# Mutating a minibinder against the ATP synthase epsilon chain

The target, the ATP synthase epsilon chain from Hyphomicrobiales: MADGLKFDLVSPERLLFSEIVESVVVPGTEGYLTVLANHAPLMTTLRPGVIEIKAQSGTVTRFFVGGGLVDINASGLTILADEAMGAEQMTSDYLSERIRVSREDADNTGIDYITRTTARQRVSDLEDVQRWILPA

The starting 64-residue minibinder: MKDKDESLRELFREMLKELKLILEFIMEFFKKKGGNDDDLPLGMSILRFLFRDMLEEFLELRRQ

Folding the sequences together gives this model.
Amino acid sequence: MADGLKFDLVSPERLLFSEIVESVVVPGTEGYLTVLANHAPLMTTLRPGVIEIKAQSGTVTRFFVGGGLVDINASGLTILADEAMGAEQMTSDYLSERIRVSREDADNTGIDYITRTTARQRVSDLEDVQRWILPA
Amino acid sequence: MKDKDESLRELFREMLKELKLILEFIMEFFKKKGGNDDDLPLGMSILRFLFRDMLEEFLELRRQ
Repeated sequence: MADGLKFDLVSPERLLFSEIVESVVVPGTEGYLTVLANHAPLMTTLRPGVIEIKAQSGTVTRFFVGGGLVDINASGLTILADEAMGAEQMTSDYLSERIRVSREDADNTGIDYITRTTARQRVSDLEDVQRWILPA
Repeated sequence: MKDKDESLRELFREMLKELKLILEFIMEFFKKKGGNDDDLPLGMSILRFLFRDMLEEFLELRRQ
């Protein structure tokens, strides 16, 4: 498998994806990055966003992730996601509800400053996903 | 009154939270001390070991 990238996507519920693929685009905290076979070792975190997987067949699969941790090493790419679902399960209503819940946390003066600040960033990232996924 | 599935989801989330905190600590140490790139690979090697170990245990529990 000299040219294939092993990609595993794990959520609290199950292993969502486990295949050898051509490439994966991930929403890293410092920006979107494209991972191919033999990518240099890296560990970083994810922002809310969309993982885009290009199969060796050319088929494109997309997952929404709420956040997580990325590990790239010689064996492949592994993502631990806080929350993940296939793009076909994503609706404008679902994203609006996630934004509403996150905004409530962002505005909740009854919880600590770091938690509120994290929630504000999550609202911004989710709003970006909503704009990106919804066609004009 | 958690069931097994909820307990495993909670374990995963705690595992992920701990791994993120360790990563953040390593990166903050580098920033604060003006750290050497050589030191970063050592910290990341330790973190990657923990990541693999905890993930393997989680997946084993999920299979049961």

The site was mostly a strand surface, with the target's hydrophobic V10, M43, L69 and L80 bordered by its P12–E13 loop and acidic D71 and D82. Two binder helices lay across it. All structures and binding effects here are model predictions, and experiments might show something different.

Each round mutated the best design so far, called the template. Mutated positions always belong to the binder.

## Round 1: position 59

L to H at position 59 was predicted to reduce affinity sharply. L59, on the second helix, only grazed target V10, yet the histidine variant could not be placed reliably. So slight a contact does not explain the loss.

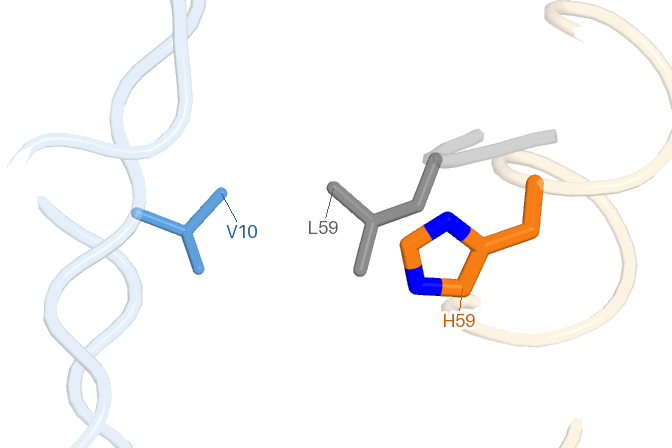
L to H at position 59 near target V10, with the old side chain gray, the new one orange and the target blue. Only one of the repeated predictions is pictured each time, with dashes for its possible hydrogen bonds; some don't hold up in repeat predictions, and the text doesn't count them.

## Round 2: position 48

The variant with R to Y at position 48 was dropped as a far weaker predicted binder. R48, on the second helix, had rested against target M43 and formed a salt bridge with target D71. Tyrosine cannot supply that charge, which may be part of why no dependable complex emerged.

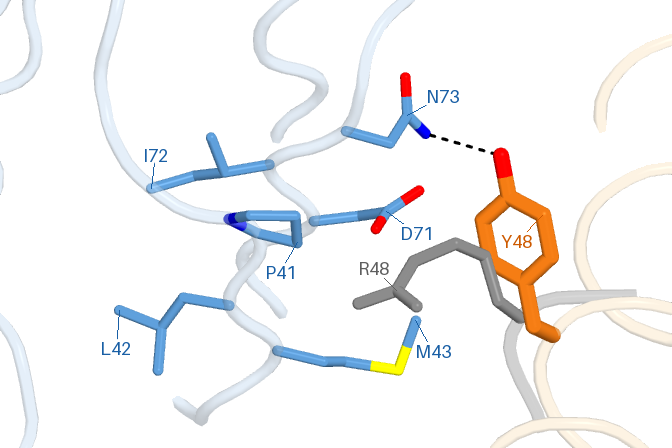
R to Y at position 48, with target M43, D71 and their neighbors.

## Round 3: position 52

R to Y at position 52 was predicted to improve binding, and the variant became the template. The arginine, on the second helix, had hardly reached target N73. Tyrosine hydrogen-bonded to target D71, N73 and T78 and lay against D71 and T78. A rigid ring with a hydroxyl tip seemed well suited to this polar patch, outweighing a lost contact between binder L16 and target G68.

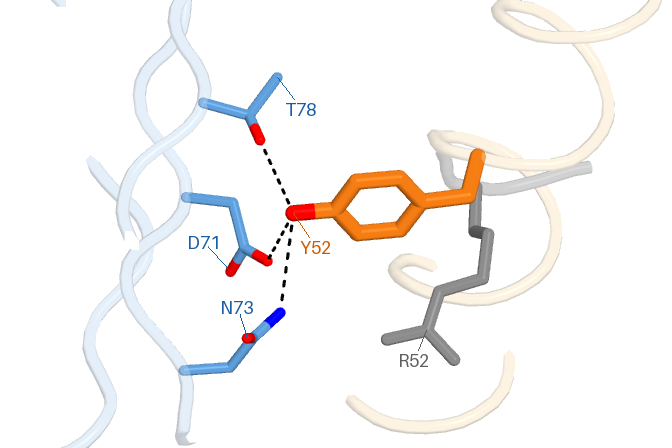
R to Y at position 52, with target D71, N73 and T78.

## Round 4: positions 9, 48 and 62

R to A at positions 9 and 48, with R to N at position 62, gave a predicted loss in affinity. On the first helix, A9 kept target P12 but lost E13. A48 gave up the salt bridge to target D71 and only brushed M43. N62 lost the arginine's hydrogen bonds to the backbone of target P12 and E13. Each shorter side chain reached less of the target, so the cost could not be assigned to one.

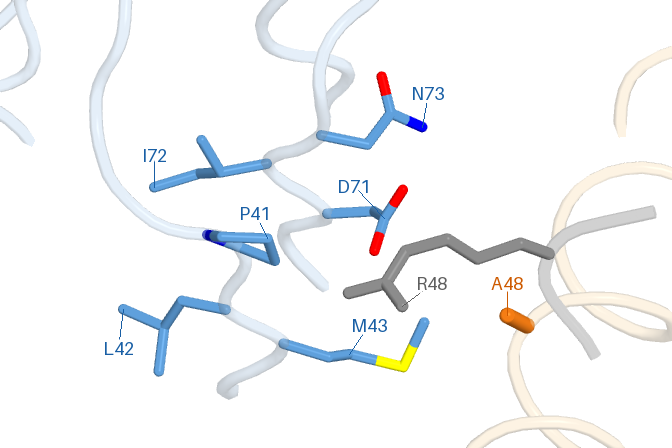
R to A at position 48, with target M43, D71 and their neighbors.

## Round 5: positions 9, 16 and 19

By the model's reckoning, R to Y at position 9, L to Q at position 16 and L to Y at position 19 made a much weaker binder, with no clear binding mode. Both first-helix leucines had touched target L69, and L16 also met L80 and D82. A polar amide and a bulky ring may have fitted that largely greasy surface poorly.

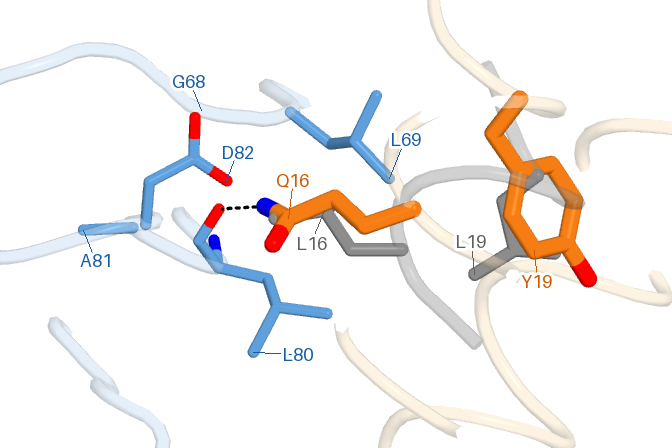
L to Q at position 16 and L to Y at position 19, with target L69, L80 and D82.

## Round 6: position 59

L to F at position 59 was predicted to cut affinity severely. Phenylalanine made fuller contact with target V10 than leucine had, and binder K20 picked up target T45. These added contacts leave the loss unexplained, though with round 1 it suggested that rings were unwelcome here.

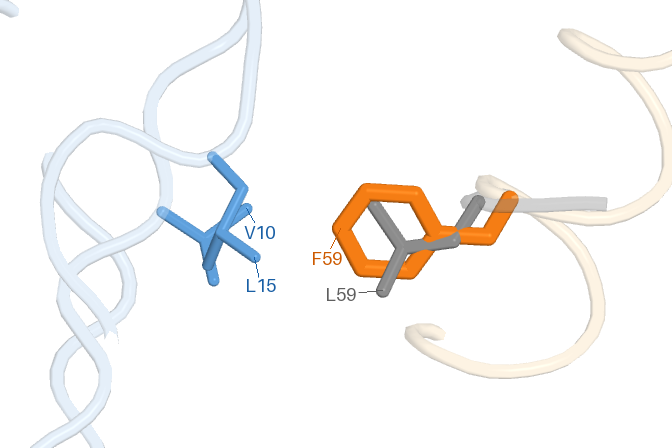
L to F at position 59, with target V10 and L15.

## Round 7: positions 20, 51 and 59

The variant with K to Y at position 20, F to P at position 51 and L to V at position 59 was a reject, computed to bind far worse and lacking a settled pose. K20 had paired with target D82, while F51 had covered target M43, L69, D71, T78 and L80. Proline removes that central ring and tends to break helices, making it the likeliest suspect, though it was not tested alone.

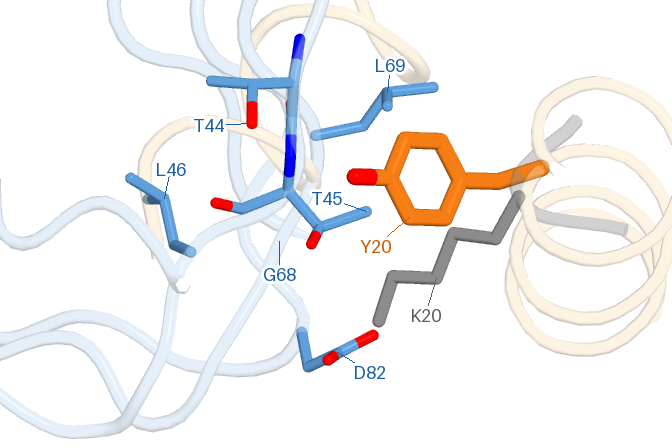
K to Y at position 20, laid onto the earlier design's pose, with target T45, G68 and D82.

## Round 8: position 48

R to F at position 48 severely impaired predicted binding. As with tyrosine, the arginine's link to target D71 was removed and the complex became uncertain. The alanine variant of round 4 also lacked that salt bridge but still docked, so an aromatic ring may have added a problem of fit.

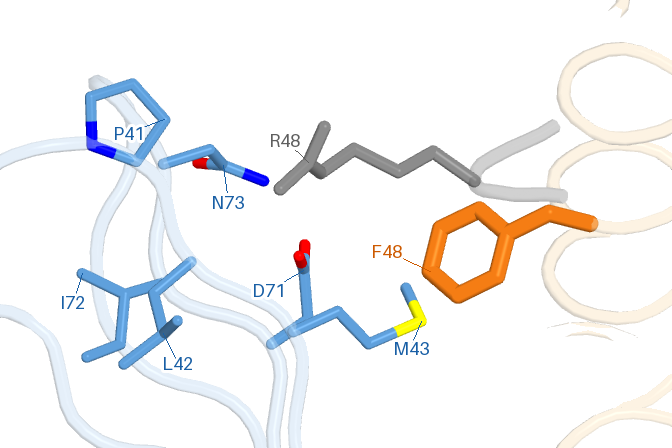
R to F at position 48, laid onto the earlier design's pose, with target M43 and D71.

## Round 9: positions 20, 59 and 62

K to R at position 20, L to F at position 59 and R to D at position 62 came out as a large predicted loss, without a trustworthy pose. R20 kept the charge that had paired with target D82, but D62 put an acid where arginine had met target E13, inviting repulsion. F59 had already been very costly alone, so little could be inferred about the other two.

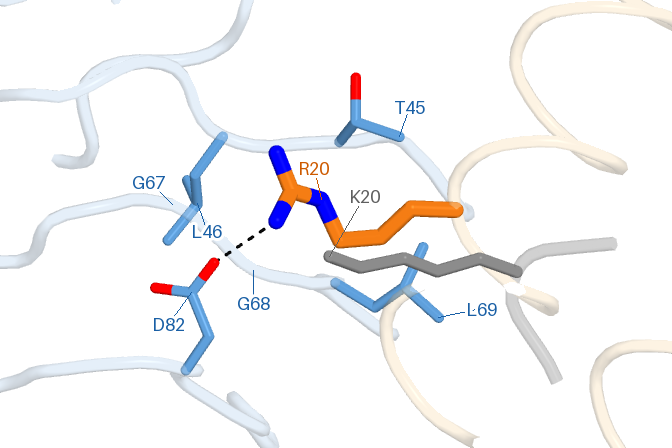
K to R at position 20, with target T45, G68 and D82.

## Round 10: positions 16, 23 and 52

The model rated L to V at position 16, L to I at position 23 and Y to V at position 52 far below the template, and could not place the variant with confidence. Valine cannot make Y52's hydrogen bonds to target D71, N73 and T78. All three replacements were also beta-branched, which helices tend to disfavor, and may have disturbed the fit of position 16 on target L80 and position 23 on target M43.

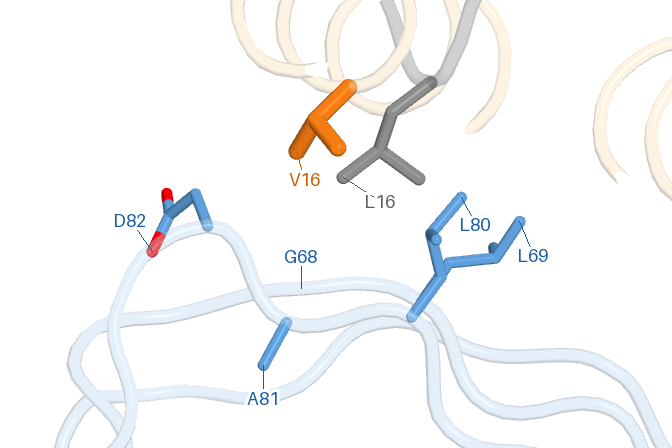
L to V at position 16, with target L69, L80 and D82.

## Round 11: positions 9, 20 and 44

R to F at position 9, K to I at position 20 and M to F at position 44 were together predicted to reduce affinity greatly. F9 still lay on target P12 and E13, but without a positive charge. I20 traded the salt bridge with target D82 for contact with T45 and L69, while F44 lost methionine's hold on target M43. Making these positions greasier evidently did not pay as a package.

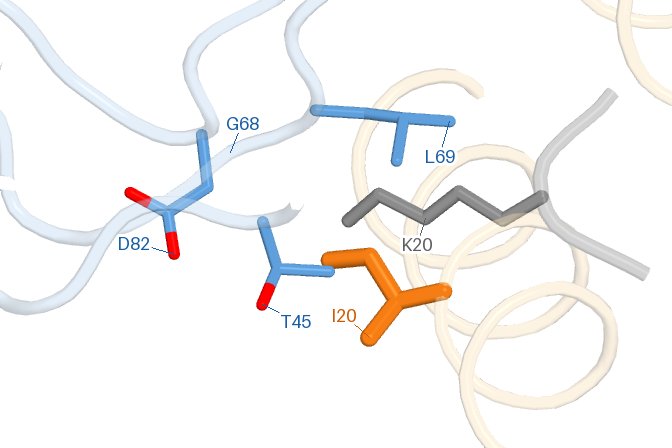
K to I at position 20, with target T45, G68, L69 and D82.

## Round 12: positions 16, 51 and 62

The variant with L to F at position 16, F to Y at position 51 and R to K at position 62 was discarded, with far poorer predicted binding and no convincing pose. L16 and F51 had shared target L69 and L80, where extra bulk or a buried hydroxyl might not fit. Lysine also offers fewer ways than arginine to hydrogen-bond to the target's P12–E13 backbone.

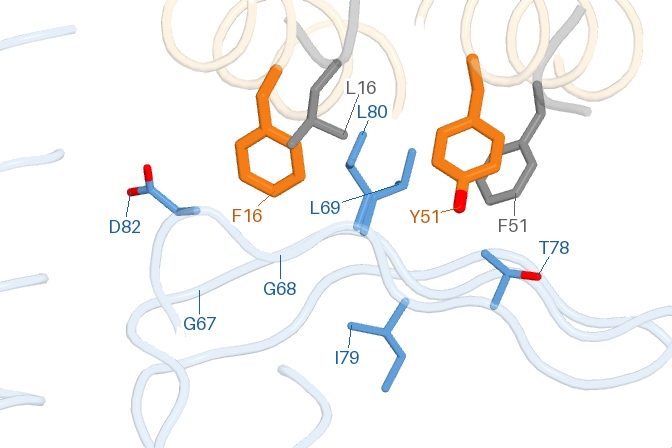
L to F at position 16 and F to Y at position 51, with target L69, T78 and L80.

## Round 13: position 58

F to V at position 58 was expected to weaken binding a great deal, and left the docking uncertain. F58, late in the second helix, had leaned on target V10 and P12. Flat rings stack well against proline, and valine was presumably too short to replace that contact.

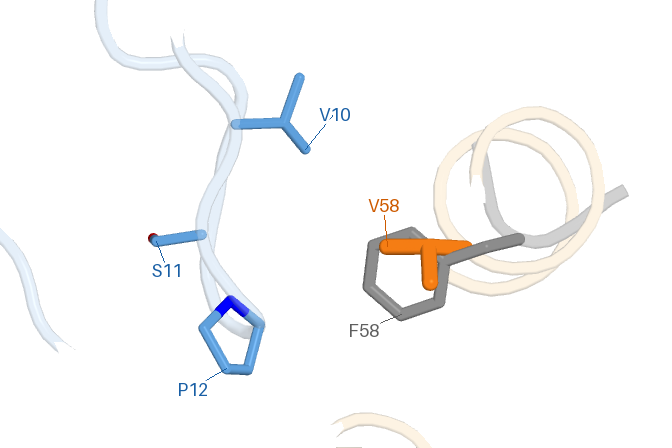
F to V at position 58, with target V10, S11 and P12.

## Round 14: positions 13, 51 and 55

R to V at position 13, F to A at position 51 and L to M at position 55 brought a steep predicted loss, with no reliable complex. R13 had touched target P12, and L55 target V10 and L80. Alanine in place of F51 would leave a hollow over target M43, L69 and L80, a plausible cause that this combination could not isolate.

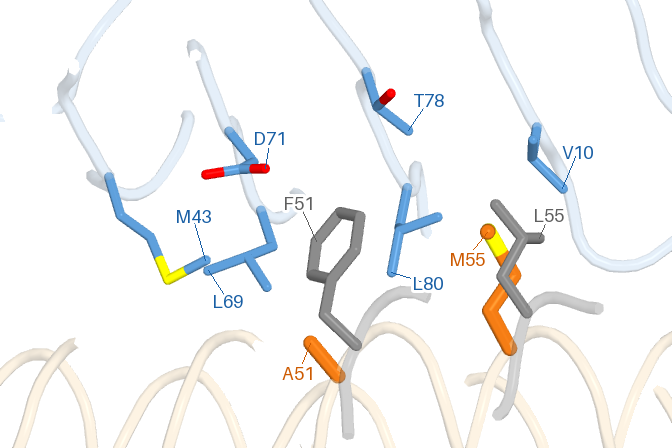
F to A at position 51 and L to M at position 55, with target V10, M43, L69 and L80.

## Round 15: positions 1, 23 and 58

By the model's reckoning, M to H at position 1, L to H at position 23 and F to H at position 58 made a stronger binder, which became the template. Position 1 had no lasting target contact either way. H23 kept leucine's contacts with target M43 and T44, added T45 and L69, and hydrogen-bonded to the M43 backbone. H58 left target V10 but stayed on P12, bonding to the backbone of S11 and P12.

Binder L16 lost target L69. Still, rings that both pack and bond to exposed backbone plausibly explained the gain, though neither histidine was tested separately.

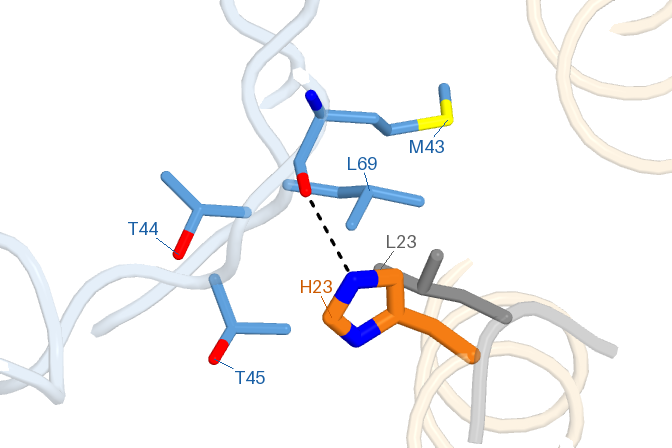
L to H at position 23, with target M43, T44, T45 and L69.

## Round 16: position 20

K to M at position 20 was predicted to leave affinity about the same, so the template stayed. Methionine kept the contacts with target T45 and G68 but lost the salt bridge to D82. That bridge apparently contributed little, and was probably not the main trouble in rounds 7 and 11.

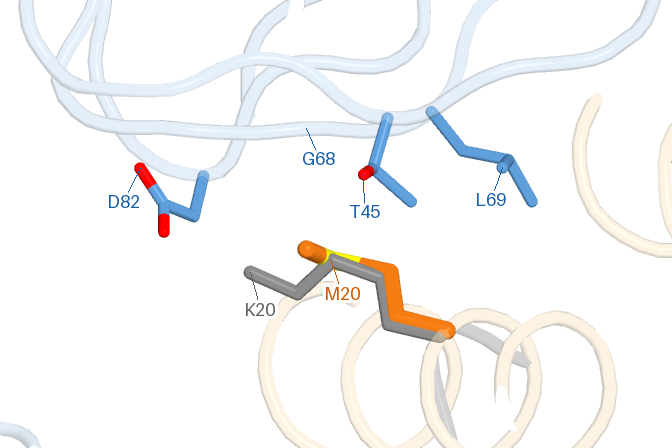
K to M at position 20, with target T45, G68 and D82.

## Round 17: position 44

The variant with M to I at position 44 showed no real predicted gain or loss and was not kept. M44 had no persistent target contact in this template. Isoleucine reached target M43, and binder R9 gained a salt bridge to target E13, but these additions made no evident difference.

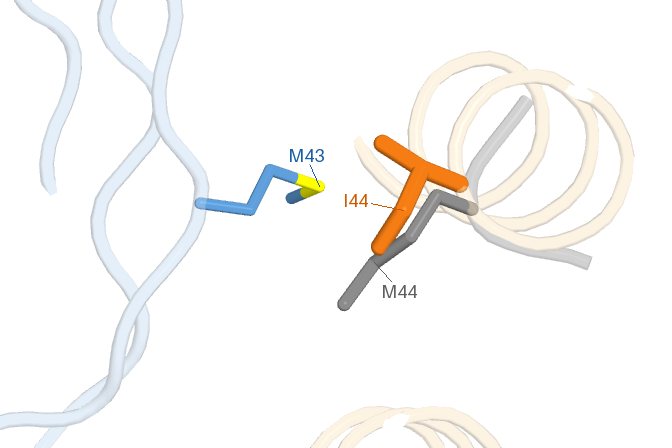
M to I at position 44, with target M43.

## Round 18: positions 39, 54 and 55

D to L at position 39, M to L at position 54 and L to K at position 55 were together predicted to improve binding, and all were carried forward. Position 39 made no stable target contact before or after, and L54 sat on target L80 as methionine had. K55 kept leucine's contacts with target V10 and L80, reached T78 and formed a salt bridge with D8.

Lysine's hydrocarbon stem can cover a greasy patch while its tip meets an acid, an appealing but unisolated explanation. Binder L59 also settled onto target V10 and L15, while binder L19 left target L69.

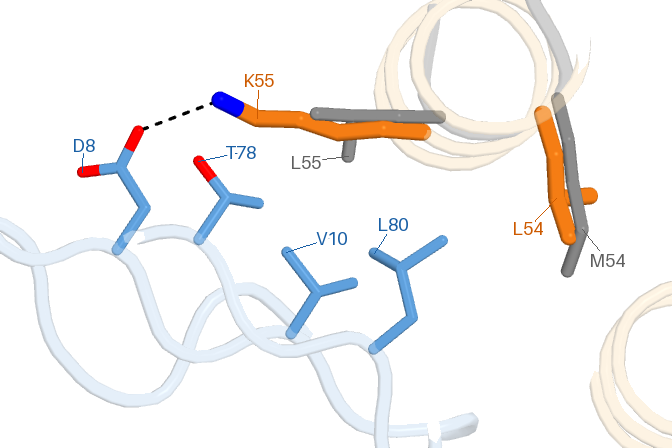
L to K at position 55 and M to L at position 54, with target D8, V10, T78 and L80.

## Round 19: positions 9, 12 and 54

R to A at position 9, F to L at position 12 and L to M at position 54 produced a large predicted loss in affinity. A9 again lost target E13, and M54 scarcely met target L80. F12 had spanned target V10, S11, P12 and L80, whereas leucine reached only P12. The loosening seemed to spread, as binder K55 left target V10 and binder R13 and H58 lost backbone hydrogen bonds to target D82 and P12, respectively.

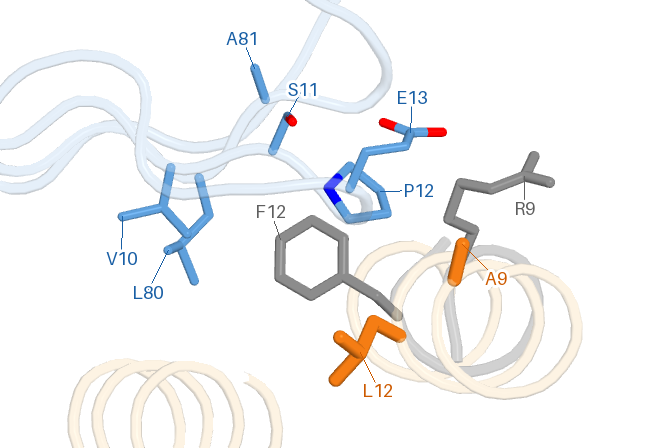
F to L at position 12 and R to A at position 9, with target V10, P12, E13 and L80.

## The best design

The round 18 variant finished best, with a confidently modelled interface and far better predicted binding than the start. It carried H1, H23, L39, Y52, L54, K55 and H58.

Its sequence: HKDKDESLRELFREMLKELKLIHEFIMEFFKKKGGNDDLLPLGMSILRFLFYDLKEEHLELRRQ

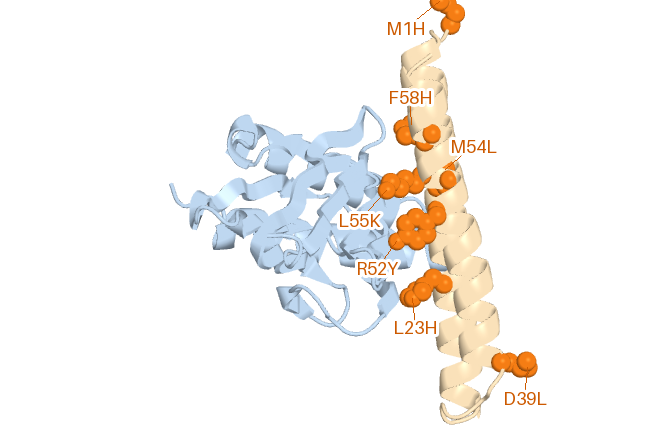
The final complex, with the target pale blue, the binder pale orange and side chains that differ from the start as orange spheres.

## What this target wants

The predictions favored a hydrophobic center, with binder F12, L16, F51 and L54 around target L80, although these were only ever changed in combinations.

Around that center, they favored side chains that both pack and make polar bonds. The best single-mutation evidence supported tyrosine at 52 for the target's D71–N73 patch, arginine at 48 beside target D71, and a ring at 58 against target P12. Histidines at 23 and 58, lysine at 55 reaching target D8, and arginines at 9 and 62 by the target's P12–E13 loop had support from grouped mutations.

Position 20 tolerated methionine, and position 44 isoleucine. The predictions argued against aromatics at 48, rings in place of L59, valine at 58, and combinations that shrank or enlarged the central hydrophobic residues.